The target is an NAD(P)-binding protein, or possibly one domain of it, with this sequence: MNLLKCDSWAVILNNSDKESKAYKILDELKRNMYKVVAIDEEKKPIEGIDVYECLKDVPHNIDVVAIIDKQSKMDVILEEVELLDIQNMWFEKGSFSEMMIKKTKDLKLNIEYNLSLYDELTR

The starting design is a minibinder of 85 residues: NRPMTPTEELARATRREYSRAFNRLRRIEARQEEFRAKGEGGLSAEERRAAVEGAVEARRLRRLLEGLDALLDALEEQVREERAQ

The site takes in the target's first residues, M1 to D7, the stretch from R31 to K35, and a mostly polar region that includes D63, D85, Q87, N88, K108 and N110. The binder lays its first helix across this surface, while its second helix passes target K5. All structures and binding outcomes here are computed predictions, not laboratory measurements. Each variant is compared with the working design, the best one so far, which at first is the starting design.

Q: Suppose L72D is introduced into the binder's second helix. What happens to binding?

A: Probably little change at all. Leucine rests against target K5, and aspartate keeps that contact while adding a salt bridge. One possible reason this brings no gain is that binder D69 and D73 already pair with the same lysine. The working design keeps L72.

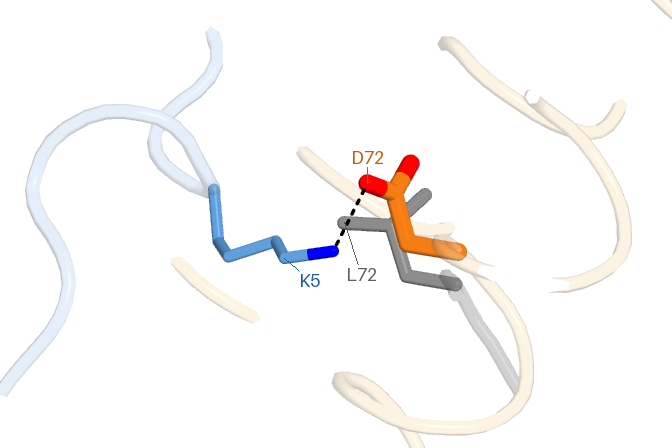
L72D beside target K5, with the old side chain in gray, the new one in orange and the target in blue. Dashes in these pictures mark polar contacts in a single prediction; the text follows the consensus of the predictions, so the two can differ.

Q: In which direction does Y18Q, in the first helix, shift affinity for the target?

A: Downward; predicted affinity drops sharply. Glutamine still lies against target K5, as tyrosine does, but binder R15 loses its hydrogen bond to the target M33 backbone, and binder R26 lets go of target K108 and N110. The broad ring may help seat the helix in a way a flexible amide cannot. Y18 stays.

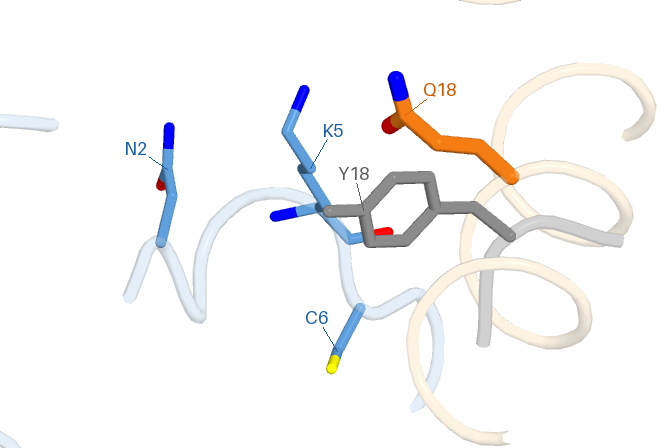
Y18Q with target N2, K5 and C6.

Q: What's the binding verdict on R12V, early in the first helix?

A: Indifferent: no real change is predicted. Arginine forms a salt bridge with target D7 but also sits near the like charge of target K35. Valine gives up both and touches target M33, while binder R16 takes over the pairing with D7. The gains and losses plausibly cancel, and R12 is retained.

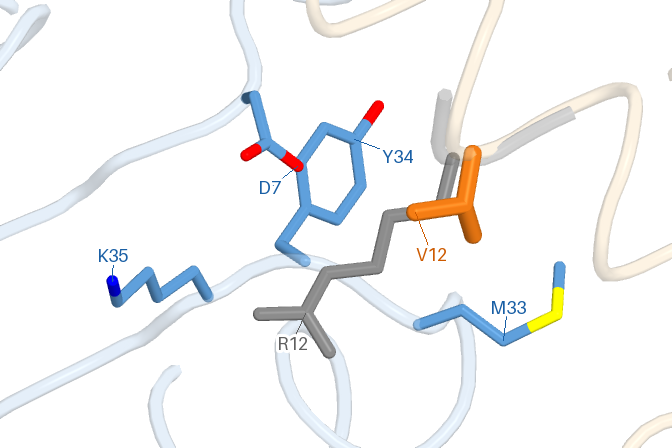
R12V among target D7, M33, Y34 and K35.

Q: Where does the R15M variant land relative to the working design?

A: Far below it in predicted binding. From the first helix, R15 lies against target D7 and Y34 and hydrogen-bonds to the backbone of target N32 and M33. Methionine preserves the packing, but its side chain cannot donate hydrogen bonds. This suggests that arginine's charged tip matters as well as its length, and the mutation is dropped.

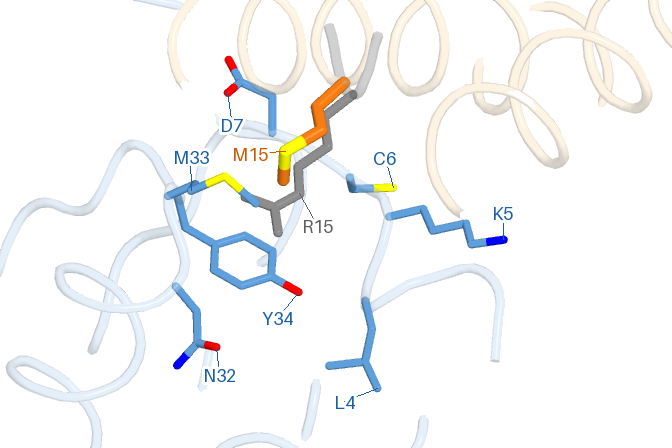
R15M with nearby target residues, including D7, N32, M33 and Y34.

Q: Suppose the binder receives A30V, farther along the first helix. How does binding respond?

A: It likely improves. Alanine makes no lasting contact with the target, whereas valine reaches target K108. Lysine has a long hydrocarbon stem beneath its charge, so a somewhat larger nonpolar side chain may find useful packing there. A30V joins the working design.

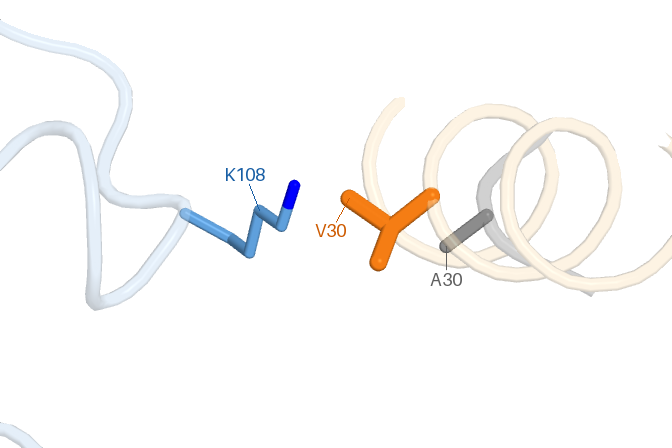
A30V next to target K108.

Q: Which way does F22L, in the middle of the first helix, move affinity?

A: Neither way; affinity is likely unchanged. In the working design, phenylalanine sits against target N2, L3 and C6. Leucine contacts target M1 instead, and binder E33 gains a salt bridge with target K108. Another sizeable hydrophobic side chain seems acceptable here, but with no advantage to it, F22 stays.

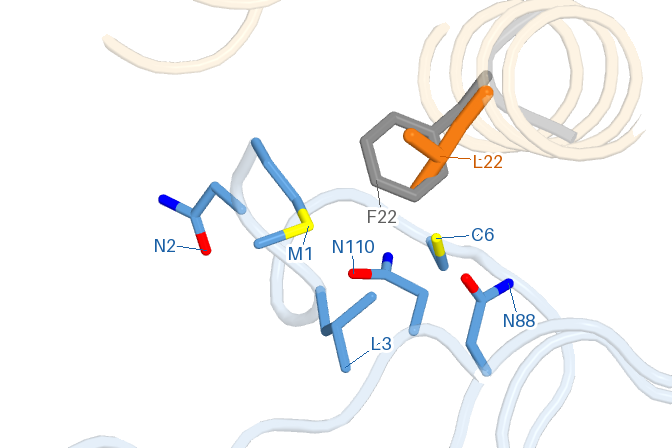
F22L with target M1, N2, L3, C6, N88 and N110.

Q: What's the verdict on R15I?

A: Unfavorable: much weaker predicted binding. Arginine here lies along target K5, D7 and Y34 and bonds to the backbone of target N32 and M33. The isoleucine variant cannot be placed reliably on the target, so its contacts are unknown. A shorter, nonpolar side chain presumably cannot replace those bonds, and R15 is kept.

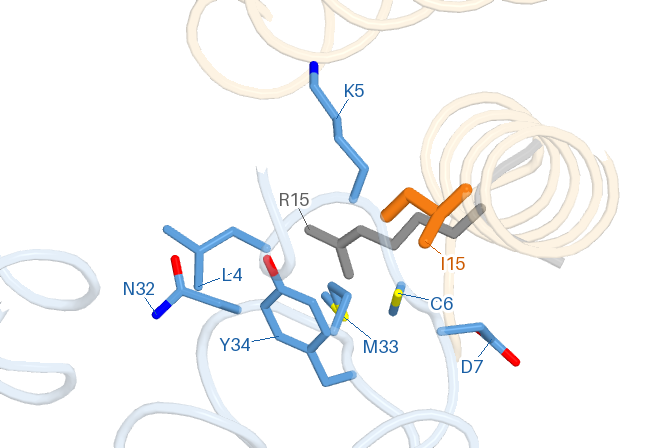
The R15I position, with target residues including K5, D7, N32, M33 and Y34.

Q: Where does F22V stand against the working design?

A: Below it, with weaker binding expected. Like leucine, valine trades the ring's contacts with target N2, L3 and C6 for target M1. Binder R27 also loses a hydrogen bond to the target D85 backbone. Since leucine is tolerated, valine may simply fill too little space. It is not adopted.

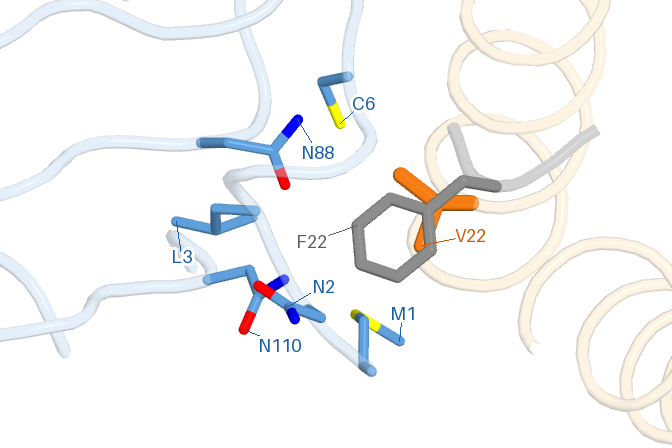
F22V near target residues including M1, N2, L3 and C6.

Q: Suppose F22T is introduced instead. What happens to binding?

A: It probably weakens a great deal. Threonine only grazes target C6, with none of the ring's packing against target N2 and L3, and binder S19 also loses touch with C6. Threonine is about the size of valine but carries a hydroxyl, so polarity appears to add to the cost of being small. F22 remains.

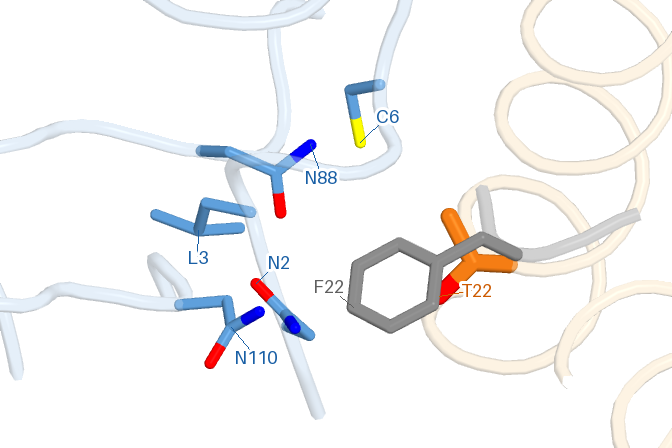
F22T with target N2, L3, C6, N88 and N110.

Q: In which direction does R15T shift affinity?

A: Downward; the predicted drop is large. No dependable bound arrangement emerges, so there are no new contacts to examine. Threonine can form hydrogen bonds, but it is probably too short to reach the backbone of target N32 and M33 as arginine does. The working design is unchanged.

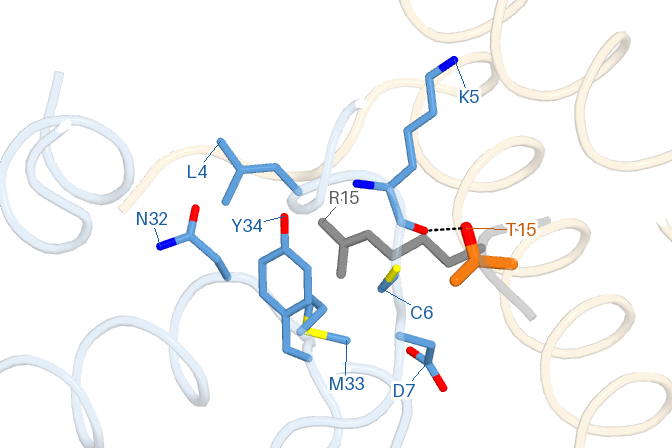
The R15T position, with target residues including D7, N32, M33 and Y34.

Q: What's the binding verdict on L72I?

A: Favorable: stronger predicted binding. Both side chains rest against target K5. Elsewhere, binder Y18 and F22 lose their contacts with target N2, and binder R27 its bond to the target D85 backbone, so the contacts do not explain the gain. Isoleucine branches closer to the backbone and may simply fit better. L72I is carried forward alongside A30V.

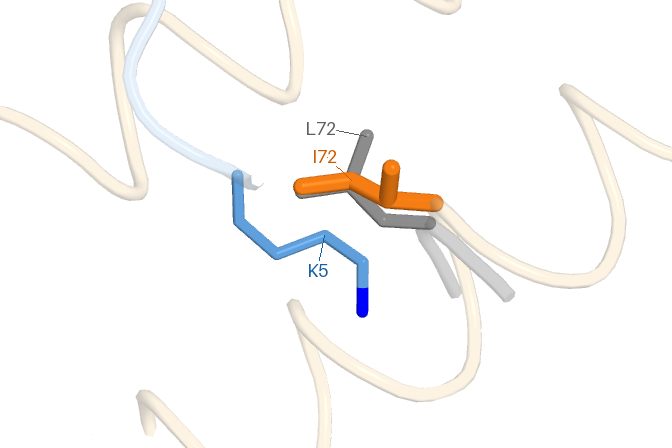
L72I beside target K5.

Q: Where does A11L, early in the first helix, land relative to the working design?

A: Above it in predicted binding. Alanine has no stable target contact, and leucine only brushes target M33. Around it, binder M4 meets M33 while binder V79 leaves it. Binder R15 gains a hydrogen bond to target Y34, giving up its bond to the M33 backbone and its contact with target C6. The benefit may come from this local resettling more than from leucine's own light touch. A11L enters the working design.

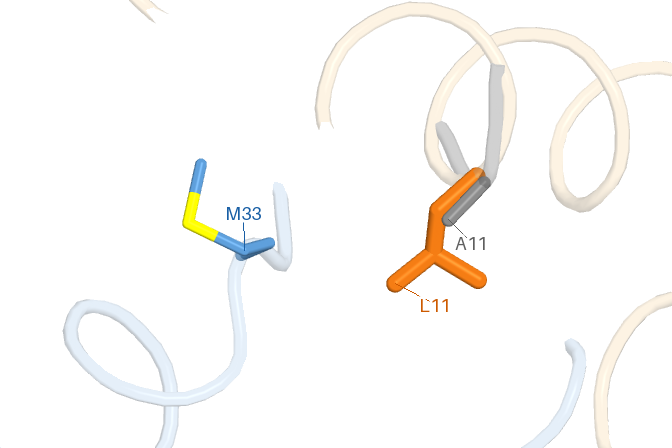
A11L next to target M33.

Q: Suppose the binder now takes I72N. What becomes of its binding?

A: It probably weakens. Asparagine touches target K5 just as isoleucine does, and binder D69 adds packing against that lysine, so no lost contact accounts for the result. A small polar amide may be a poorer partner for the lysine's hydrocarbon stem. I72 stays.

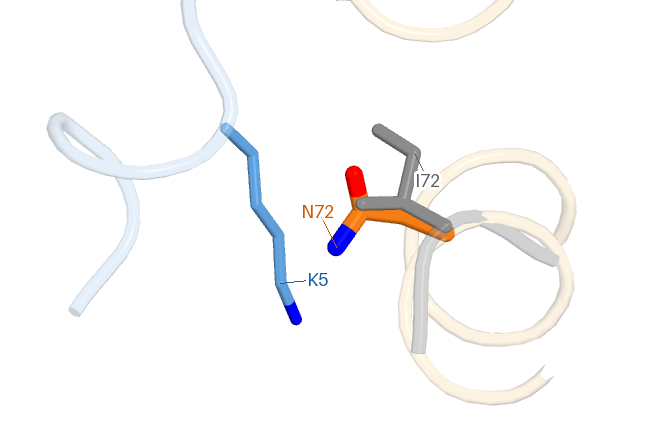
I72N beside target K5.

Q: Which way does I72Q shift affinity?

A: Downward; affinity likely drops. Glutamine keeps the contact with target K5 and adds a hydrogen bond to its backbone, while binder R15 loses its packing on K5 and regains its bond to the target M33 backbone. A polar group must shed water to bond at an interface, so the added bonds may not repay the loss of isoleucine's fit. I72 is kept again.

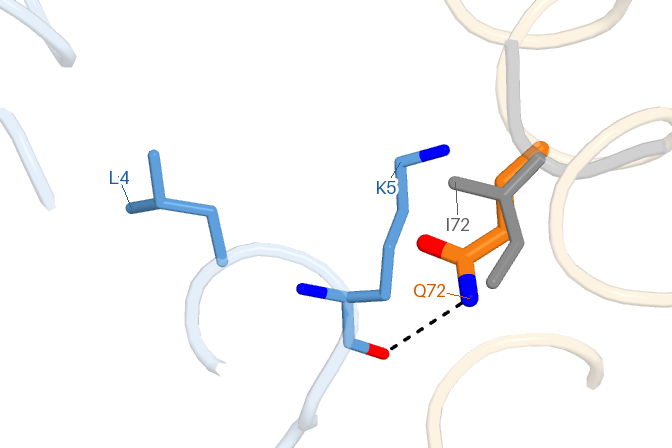
I72Q with target L4 and K5.

Q: What's the verdict on R27K, in the first helix?

A: Indifferent: predicted binding is about the same. Lysine reproduces arginine's salt bridge with target D85 and its packing against target Q87. A positive charge on a long side chain appears to serve in either form. The working design retains R27.

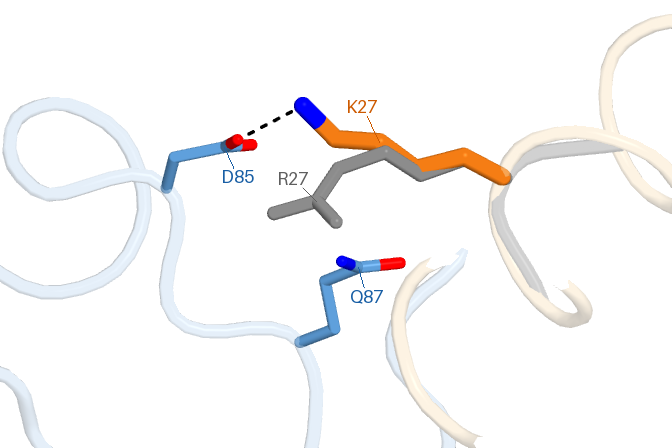
R27K with target D85 and Q87.

Q: Where does N23H, one helical turn earlier, land relative to the working design?

A: Below it in predicted binding. Asparagine hydrogen-bonds to target D63 and N88. Histidine still touches target Q87 but bonds to target D85 instead, and binder S19 and F22 both lose contact with target C6. The bulkier ring may disturb how this part of the helix sits. N23 stays.

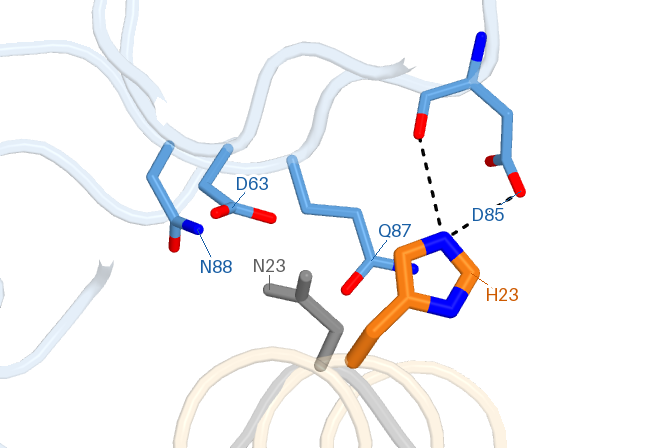
N23H among target D63, D85, Q87 and N88.

Q: Suppose Y18M is introduced into the binder. What happens to binding?

A: It probably becomes much weaker. Tyrosine in the working design covers target K5 and C6. Methionine touches target M1 and K5, and neighboring binder F22 comes away from target L3 and C6. A flexible hydrophobic chain apparently cannot stand in for tyrosine, so Y18 is retained.

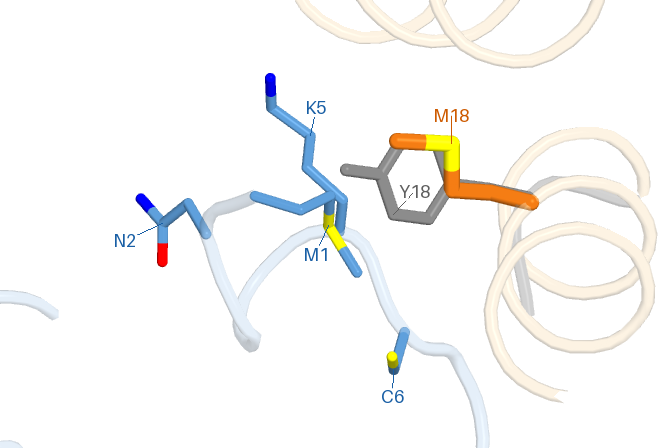
Y18M with target M1, N2, K5 and C6.

Q: In which direction does Y18I move affinity?

A: Downward, and steeply so in the prediction. Isoleucine also keeps target K5 and exchanges target C6 for M1, while binder S19 and F22 lose C6 too. With glutamine, methionine and isoleucine all falling far short, tyrosine's flat ring is a likely requirement, though these variants do not separate the ring from its hydroxyl. Y18 remains.

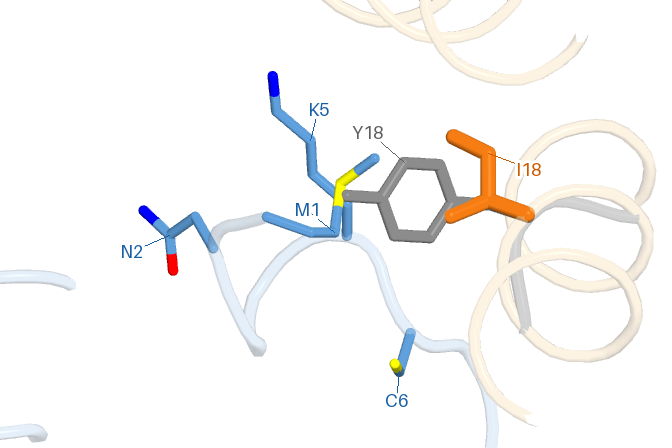
Y18I with target M1, N2, K5 and C6.

Q: What's the binding verdict on R15D?

A: Unfavorable: far weaker binding is expected. Arginine now lies against target K5, D7 and Y34 and hydrogen-bonds to Y34 and the target N32 backbone. The aspartate variant has no trustworthy placement on the target. Its short side chain probably cannot supply those contacts, and its negative charge may be repelled by target D7. R15 is kept.

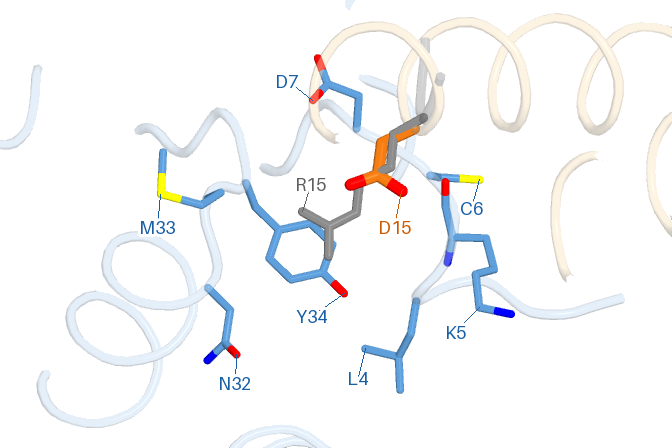
R15D laid onto the working design's pose, with target residues including K5, D7, N32 and Y34.

The best design overall carries A11L, A30V and L72I. Its interface is modelled with confidence, and its predicted binding is far better than that of the starting design. Its sequence is: NRPMTPTEELLRATRREYSRAFNRLRRIEVRQEEFRAKGEGGLSAEERRAAVEGAVEARRLRRLLEGLDALIDALEEQVREERAQ

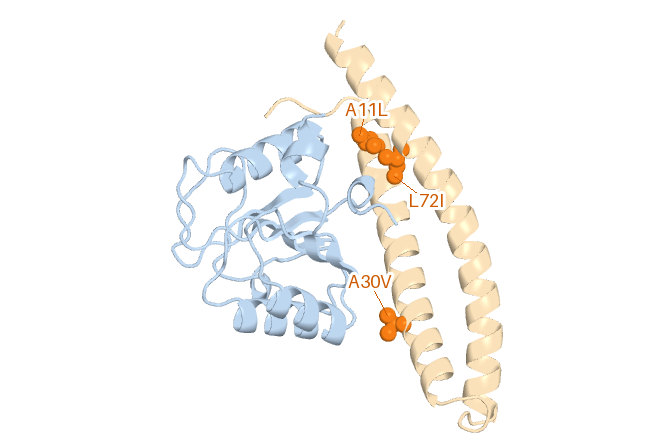
The whole final complex, with the target in pale blue, the binder in pale orange and the side chains that differ from the start as orange spheres.

Against this target, the predictions favor a binder anchored by the middle of its first helix. Binder position 15 does best with arginine, which lies along target K5, D7 and Y34 and reaches the target N32 backbone. Position 18 favors tyrosine against target K5 and C6. Position 22 calls for a large hydrophobic side chain, phenylalanine or leucine, near the start of the target chain, and position 23 prefers asparagine, bonded to target D63 and N88, over histidine.

Around that center, the predictions favor nonpolar side chains: leucine at binder position 11 near target M33, valine at 30 against target K108 and isoleucine at 72 against target K5. There is more freedom at binder position 27, where arginine and lysine both pair with target D85, and at 12, where valine does about as well as arginine.

The changes to avoid, by these predictions, are replacing binder R15 or Y18, making position 22 small or, worse, small and polar, and exchanging I72 for an amide. An added salt bridge or hydrogen bond is not enough reason to adopt a mutation, since at position 72 neither improves predicted binding.